# Designing a minibinder for a DUF4336 domain-containing protein

The target is a DUF4336 domain-containing protein from Alphaproteobacteria.

Target sequence: MRKSRLRLDHDLAGAAPEPWAGEIEQRVVPGAGGFREVAFFHQPSRSLLLTDLVQNLEPGKLPPLVRPLARLAGVTAPEGGTPAYLRALLRLRRRDAAEAARQMLAWQPERVIFAHGAWFELDGTAALRRALSWLLR

Starting binder sequence: MSEEERDLEERMEDFDEMIEEAEAAEDAAEAFGIEGFDPAEFVFGLNFDEVERSFEELEERLLRNPDLAERARAFRRRLDRARREQEAQ

Predicted starting complex, target first:
Amino acid sequence: MRKSRLRLDHDLAGAAPEPWAGEIEQRVVPGAGGFREVAFFHQPSRSLLLTDLVQNLEPGKLPPLVRPLARLAGVTAPEGGTPAYLRALLRLRRRDAAEAARQMLAWQPERVIFAHGAWFELDGTAALRRALSWLLR
Amino acid sequence: MSEEERDLEERMEDFDEMIEEAEAAEDAAEAFGIEGFDPAEFVFGLNFDEVERSFEELEERLLRNPDLAERARAFRRRLDRARREQEAQ
Repeated sequence: MRKSRLRLDHDLAGAAPEPWAGEIEQRVVPGAGGFREVAFFHQPSRSLLLTDLVQNLEPGKLPPLVRPLARLAGVTAPEGGTPAYLRALLRLRRRDAAEAARQMLAWQPERVIFAHGAWFELDGTAALRRALSWLLR
Repeated sequence: MSEEERDLEERMEDFDEMIEEAEAAEDAAEAFGIEGFDPAEFVFGLNFDEVERSFEELEERLLRNPDLAERARAFRRRLDRARREQEAQ
């Protein structure tokens, strides 16, 4: 978080200021229970990097007995989504989590990269909006 | 509506969504023949205590609001069922 005072008001504080968003921007997505995911946005490639917030598991690549559980968890392709247990934590911090999601959409990513499943390699902003529609109401 | 009342309404809606997700998961588990399915464990996972604590902090205010009270009682019933199921394991 950038301080409002001059002592930590510029780049020497270790965090890049938003007016300076040349190469990499970041935003924390907060949840209850200490959950924090840092989203990174690489401006030149317009790539958004996430870890667990969005998953997009292809049903055809899952064992048959796992498929219904993955669908119940809300993380199946083509839409993707946030797994149910993380959705609970994010709802308990909904305003801050939704604000972070709106920032990520405002970056207008072309692709979204994450740890689990098929990335959104095209039309990333629209795909991200669909995957996080539960949060954005 | 005041900012506090708007926040309380939004919090109740979040709890309603959790109920809806648990009910949908329960319905789907039944349709697929999945025995022993625990909808609360599926939806809340390891976060049950955090969800319960968060609701308890708001519960009295929710119950005093005539537009929200029945929804709050429904969530309380769901939490009580989930606790009983957890203790039975």

All structures and outcomes here come from computation, and no affinity has been measured.

## Step 1: E17L

Problem: What happens when Glu17, in the binder's first helix, becomes leucine?

Solution: Predicted affinity falls sharply, so the starting design stays. Glu17 lies against the target's Arg91 and forms salt bridges with Arg91 and Arg94. With leucine, the binder can no longer be placed reliably on the target. The likely cause is the loss of a negative charge beside these arginines.

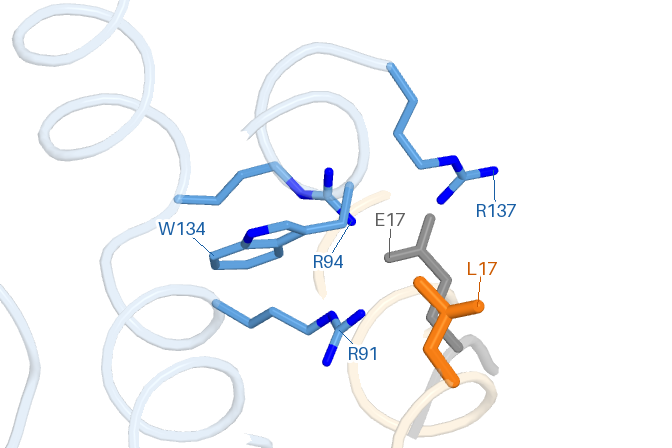
E17L near the target's Arg91, Arg94, Trp134 and Arg137, with the old side chain in gray, the new one in orange and target residues in blue. Throughout, dashed lines are the polar contacts of just the one model drawn; the text follows the consensus of the predictions, so the two can differ.

## Step 2: V51F

Problem: How does the binder respond to phenylalanine in place of Val51, in its third helix?

Solution: The mutation brings a large fall in predicted affinity and is dropped. Val51 only grazes the target's Ala88 and Leu92, and the larger ring merely brushes Leu92. Elsewhere, the binder's Ala25 meets the target's Leu72, while the binder's Asn47 loses a hydrogen bond to the backbone of the target's Tyr85. The extra bulk may shift the binder without adding useful packing.

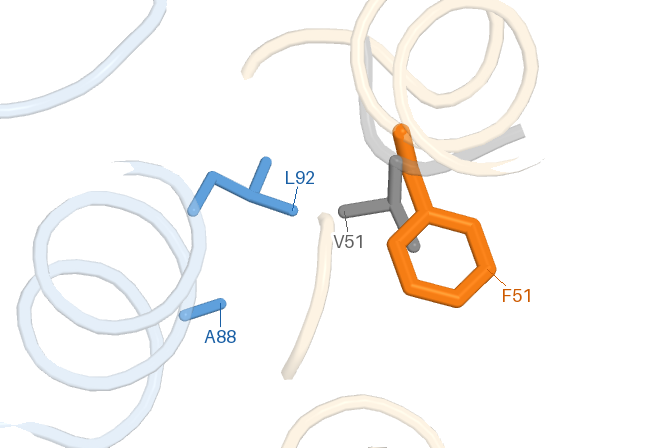
V51F beside the target's Ala88 and Leu92.

## Step 3: E17W

Problem: What does tryptophan do in place of the binder's Glu17?

Solution: Predicted affinity falls steeply, and Glu17 is retained. No dependable model of the complex emerges. Tryptophan can stack against arginine, but like leucine it cannot replace the salt bridges to the target's Arg91 and Arg94. Both results point to a need for the acidic group.

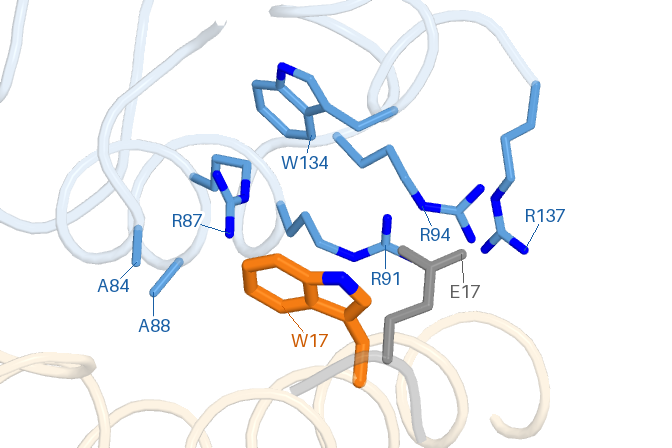
E17W with surrounding target residues, including Arg87, Arg91, Arg94 and Trp134.

## Step 4: F15V

Problem: Phe15, in the binder's first helix, shrinks to valine. What follows?

Solution: Predicted affinity falls a long way, and the mutation is discarded. Phe15 makes only glancing contact with the target's Leu92, yet the valine variant has no well-defined binding position. So light a contact does not explain the result. The ring may support the binder's own fold, and valine is also less suited to helices.

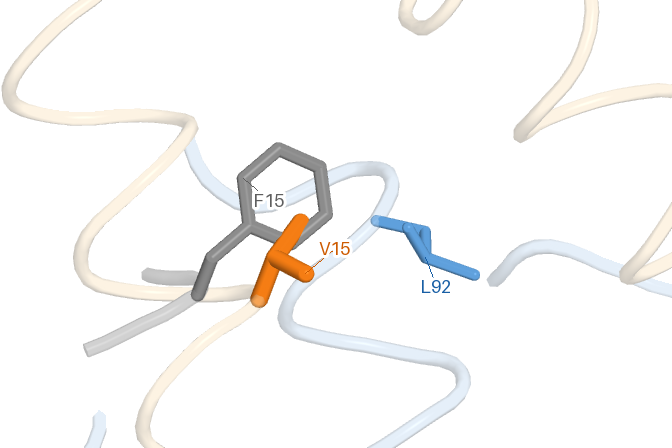
F15V next to the target's Leu92.

## Step 5: D14E

Problem: What is the effect of lengthening Asp14, in the binder's first helix, to glutamate?

Solution: There is a steep fall in predicted affinity, so Asp14 stays. Aspartate rests against the target's Arg91 and Arg94 and forms a salt bridge with Arg94. Glutamate carries the same charge, but leaves the binder's placement uncertain. This suggests that the site depends on where the charge sits, and that an extra methylene group misplaces it.

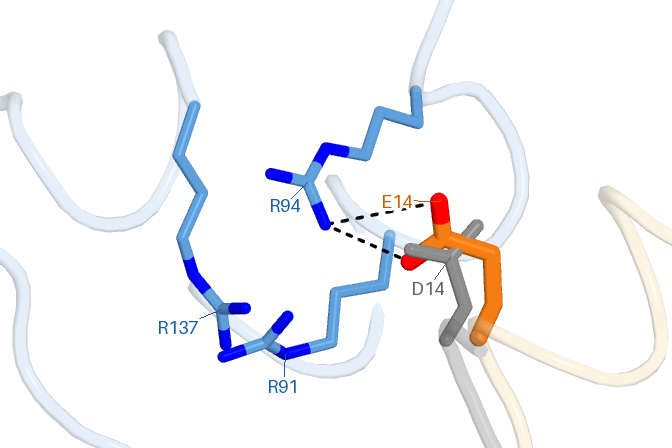
D14E among the target's Arg91, Arg94 and Arg137.

## Step 6: M18V

Problem: How does valine compare with Met18 in the binder's first helix?

Solution: With valine, predicted affinity falls far below that of the starting design, which is kept. Methionine lies against the target's Arg91 and Leu92, whereas valine contacts Ala88 instead. The binder's Val51 now settles against Leu92, and its Phe37 leaves the target's Leu72. A short, branched side chain probably cannot fill the space that long, flexible methionine occupies.

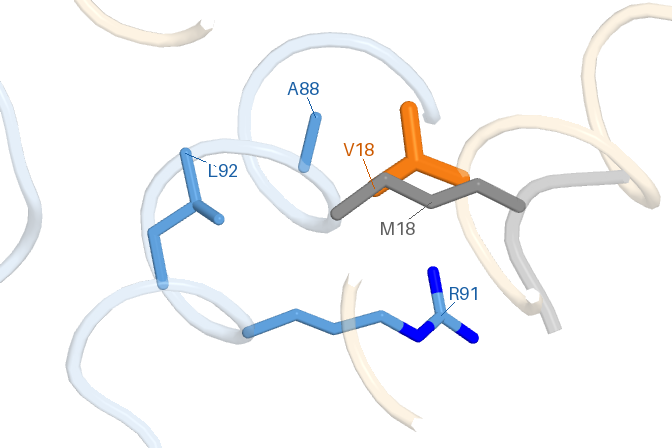
M18V with the target's Ala88, Arg91 and Leu92.

## Step 7: E21K

Problem: What if the binder's Glu21, also in the first helix, becomes lysine?

Solution: Predicted affinity falls heavily, and the mutation is set aside. Glu21 forms salt bridges with the target's Arg87 and Arg91, and the lysine variant yields no trustworthy arrangement of the two proteins. Reversing the charge probably turns attraction into repulsion.

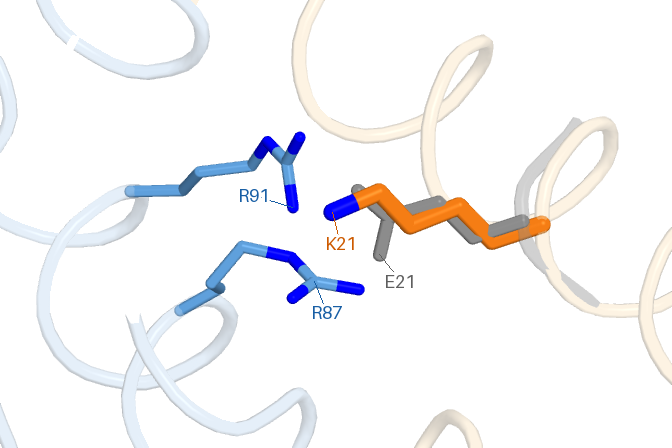
E21K near the target's Arg87 and Arg91, with the variant overlaid on the earlier design's pose.

## Step 8: L46D

Problem: Leu46, in a binder loop, is replaced by aspartate. How does the design fare?

Solution: Predicted affinity rises, and the L46D variant becomes the best design so far. Neither residue keeps a steady contact with the target, and the only contact change is that the binder's Phe37 leaves the target's Leu72. The contacts therefore do not explain the gain. Aspartate might favor a useful loop shape, or add long-range attraction to the arginine-rich target.

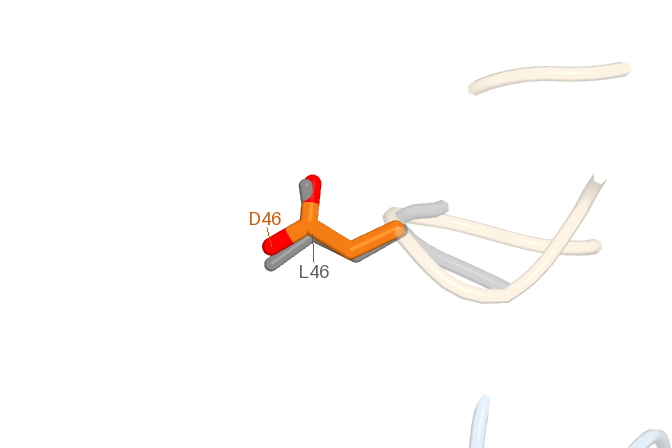
L46D, with no target residue close enough to be drawn.

## Step 9: D14L

Problem: With L46D in place, what does leucine do at the binder's Asp14?

Solution: Predicted affinity falls far below that of the best design so far, and Asp14 is kept. Here aspartate lies against the target's Arg91 and pairs with Arg94. Leucine has a similar branched shape but no charge, and the modelled complex becomes unreliable. Together with D14E, this suggests that the position needs both a negative charge and a short reach.

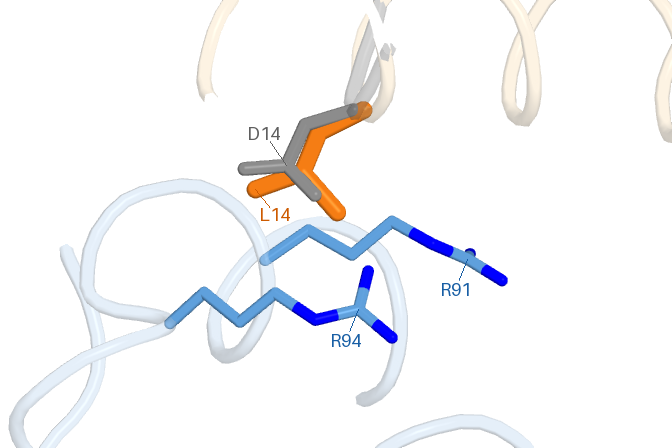
D14L near the target's Arg91 and Arg94, with the variant overlaid on the earlier design's pose.

## Step 10: E21D

Problem: What comes of shortening the binder's Glu21 to aspartate?

Solution: A large fall in predicted affinity follows, so Glu21 remains. Aspartate still forms salt bridges with the target's Arg87 and Arg91, so the contacts alone do not account for the loss. The shorter side chain may reach them with poorer geometry, and aspartate is less favorable in a helix. Taken with E21K, the result suggests that charge matters here but is not sufficient.

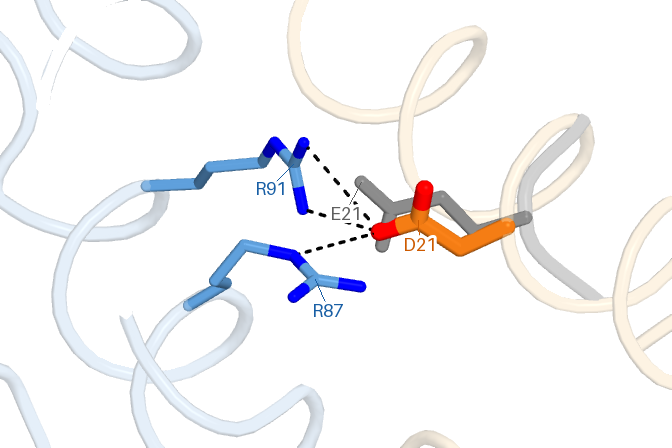
E21D beside the target's Arg87 and Arg91.

## Step 11: M18Y

Problem: How does tyrosine fare in place of the binder's Met18?

Solution: Predicted affinity falls markedly, and the mutation is not kept. In the best design so far, Met18 nestles against the target's Ala88, Arg91 and Leu92. With tyrosine, no convincing binding position is found. If valine is too short, a rigid ring is plausibly too bulky, and methionine's slim, flexible chain seems to fit better than either.

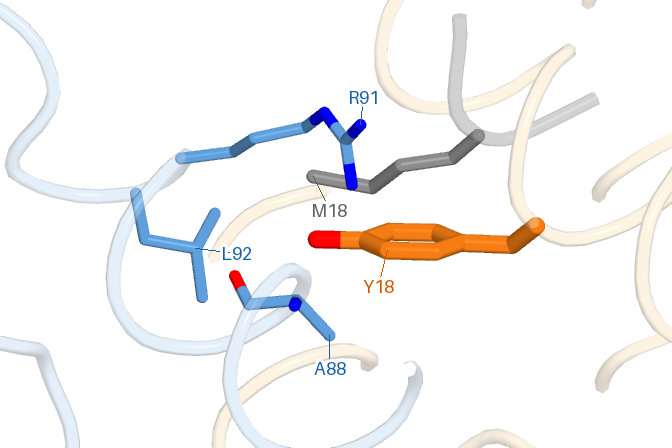
M18Y with the target's Ala88, Arg91 and Leu92.

## Step 12: E50V

Problem: What happens when Glu50, in the binder's third helix, becomes valine?

Solution: Predicted affinity rises, making L46D/E50V the best design so far. Glu50 lies against the target's Ala32 and Gly33 without forming a salt bridge. Valine keeps those contacts and also meets the target's Leu89. This patch is largely nonpolar, so valine probably adds hydrophobic packing while avoiding the cost of partly burying an unpaired charge.

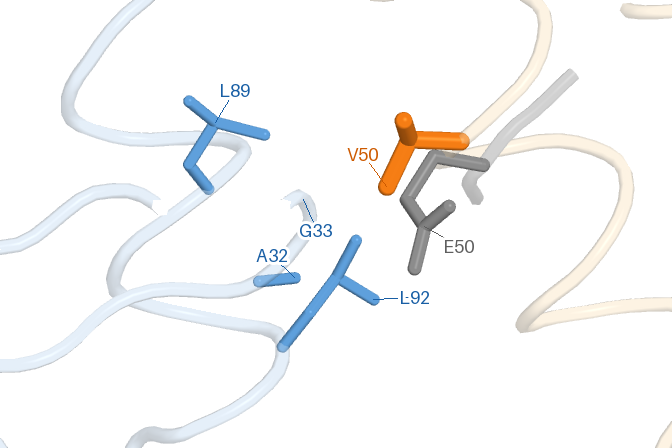
E50V with the target's Ala32, Gly33, Leu89 and Leu92.

## Step 13: A28L

Problem: Ala28, in the binder's first helix, grows to leucine. What is the result?

Solution: Predicted affinity stays about the same, and the mutation is not carried forward. Alanine just skims the target's Leu69 and Leu72, while leucine sits against both and against Pro68. The chemistry suits this hydrophobic helix, but the added contact brings no clear benefit. Perhaps the cost of accommodating a larger side chain offsets it.

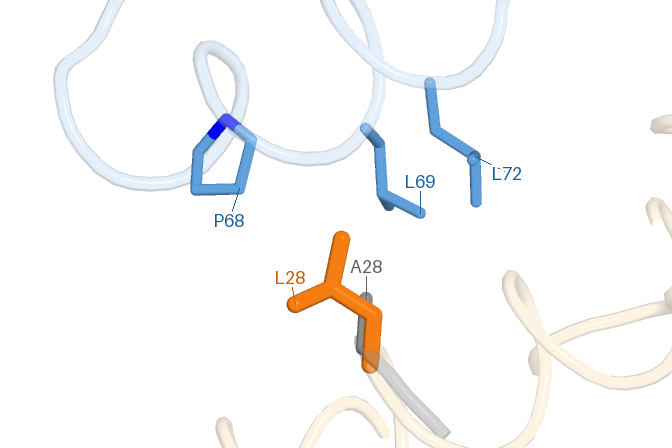
A28L beside the target's Pro68, Leu69 and Leu72.

## Step 14: N47W

Problem: What does tryptophan do in place of Asn47, in a binder loop?

Solution: Predicted affinity falls, so Asn47 is retained. Asparagine rests against the target's Leu89. Tryptophan keeps that contact and reaches the target's Gly33, but the binder's Phe42 loses its contact with the target's Leu69. The large ring may distort the loop or nudge the binder, sacrificing hydrophobic packing elsewhere.

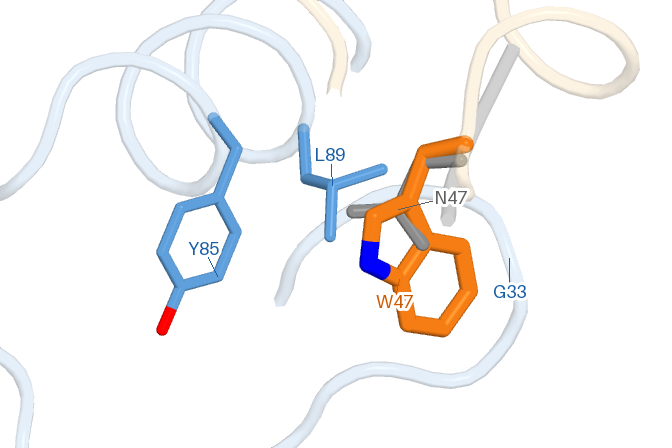
N47W near the target's Gly33, Tyr85 and Leu89.

## Step 15: Q86E

Problem: How does the design respond when Gln86, in the binder's fourth helix, becomes glutamate?

Solution: Predicted affinity is essentially unchanged, and Gln86 stays. Neither side chain has a lasting contact with the target. Adding negative charge this far from the interface appears to do little.

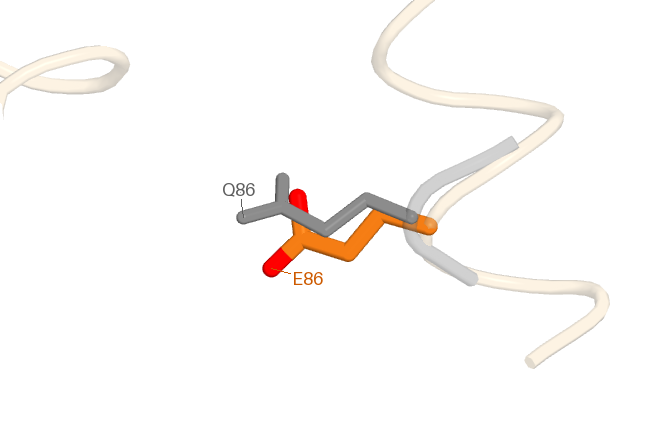
Q86E, with no target residue near enough to be shown.

## Step 16: R11Q

Problem: What is the effect of changing Arg11, in the binder's first helix, to glutamine?

Solution: Predicted affinity holds roughly level, so the best design so far is unchanged. Arg11 only brushes the target's Arg94, and glutamine makes no steady contact with the target. Removing a positive charge near an arginine could ease repulsion, but the encounter is probably too marginal to matter.

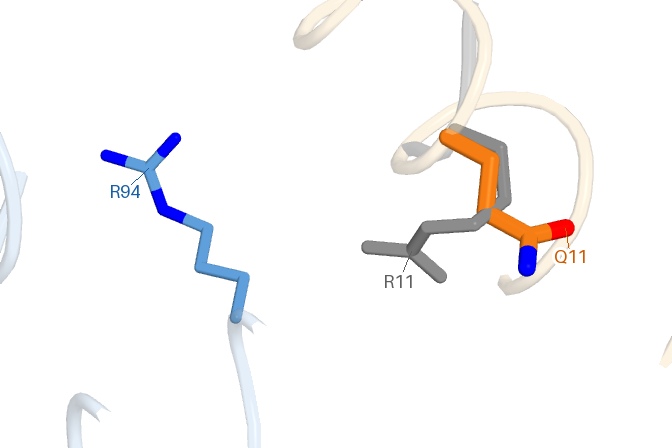
R11Q near the target's Arg94.

## The final design: L46D/E50V

The best design overall carries L46D/E50V. Its predicted affinity is far above that of the starting design, and its interface is modelled with confidence.

Final binder sequence: MSEEERDLEERMEDFDEMIEEAEAAEDAAEAFGIEGFDPAEFVFGDNFDVVERSFEELEERLLRNPDLAERARAFRRRLDRARREQEAQ

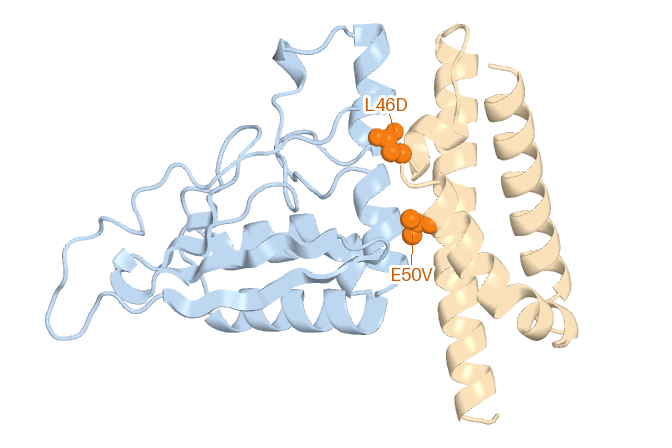
The whole final complex, with the target in pale blue, the binder in pale orange and the side chains that differ from the start as orange spheres.

## What this target wants from a binder

The predictions favor acidic side chains of the right length facing the target's arginines. In the final model, the binder's Asp14 pairs with the target's Arg94 and Arg137, Glu17 with Arg91, Arg94 and Arg137, and Glu21 with Arg87 and Arg91. The binder's Glu13, which is not tested, also pairs with Arg137.

Beside these charges, they favor closely fitted nonpolar side chains. The binder's flexible Met18 lies against the target's Ala88, Arg91 and Leu92, and the binder's Phe15, Val51 and Ser54 also meet Leu92. The binder's compact Val50 covers the target's Ala32, Gly33 and Leu89, with its Asn47 also on Leu89. The binder's Phe32, Ile34, Phe37 and Phe42, all untested, together cover the target's Pro68, Leu69, Leu72 and Ala73. Aspartate is favored over leucine at binder position 46, although it has no steady target contact.

The predictions argue against removing the charge at binder positions 14 and 17, reversing it at 21, or exchanging aspartate and glutamate at 14 or 21. They also disfavor valine at 15 or 18, and large rings at 18, 47 or 51. More bulk at position 28 and the charge changes at 11 and 86 offer no clear predicted gain.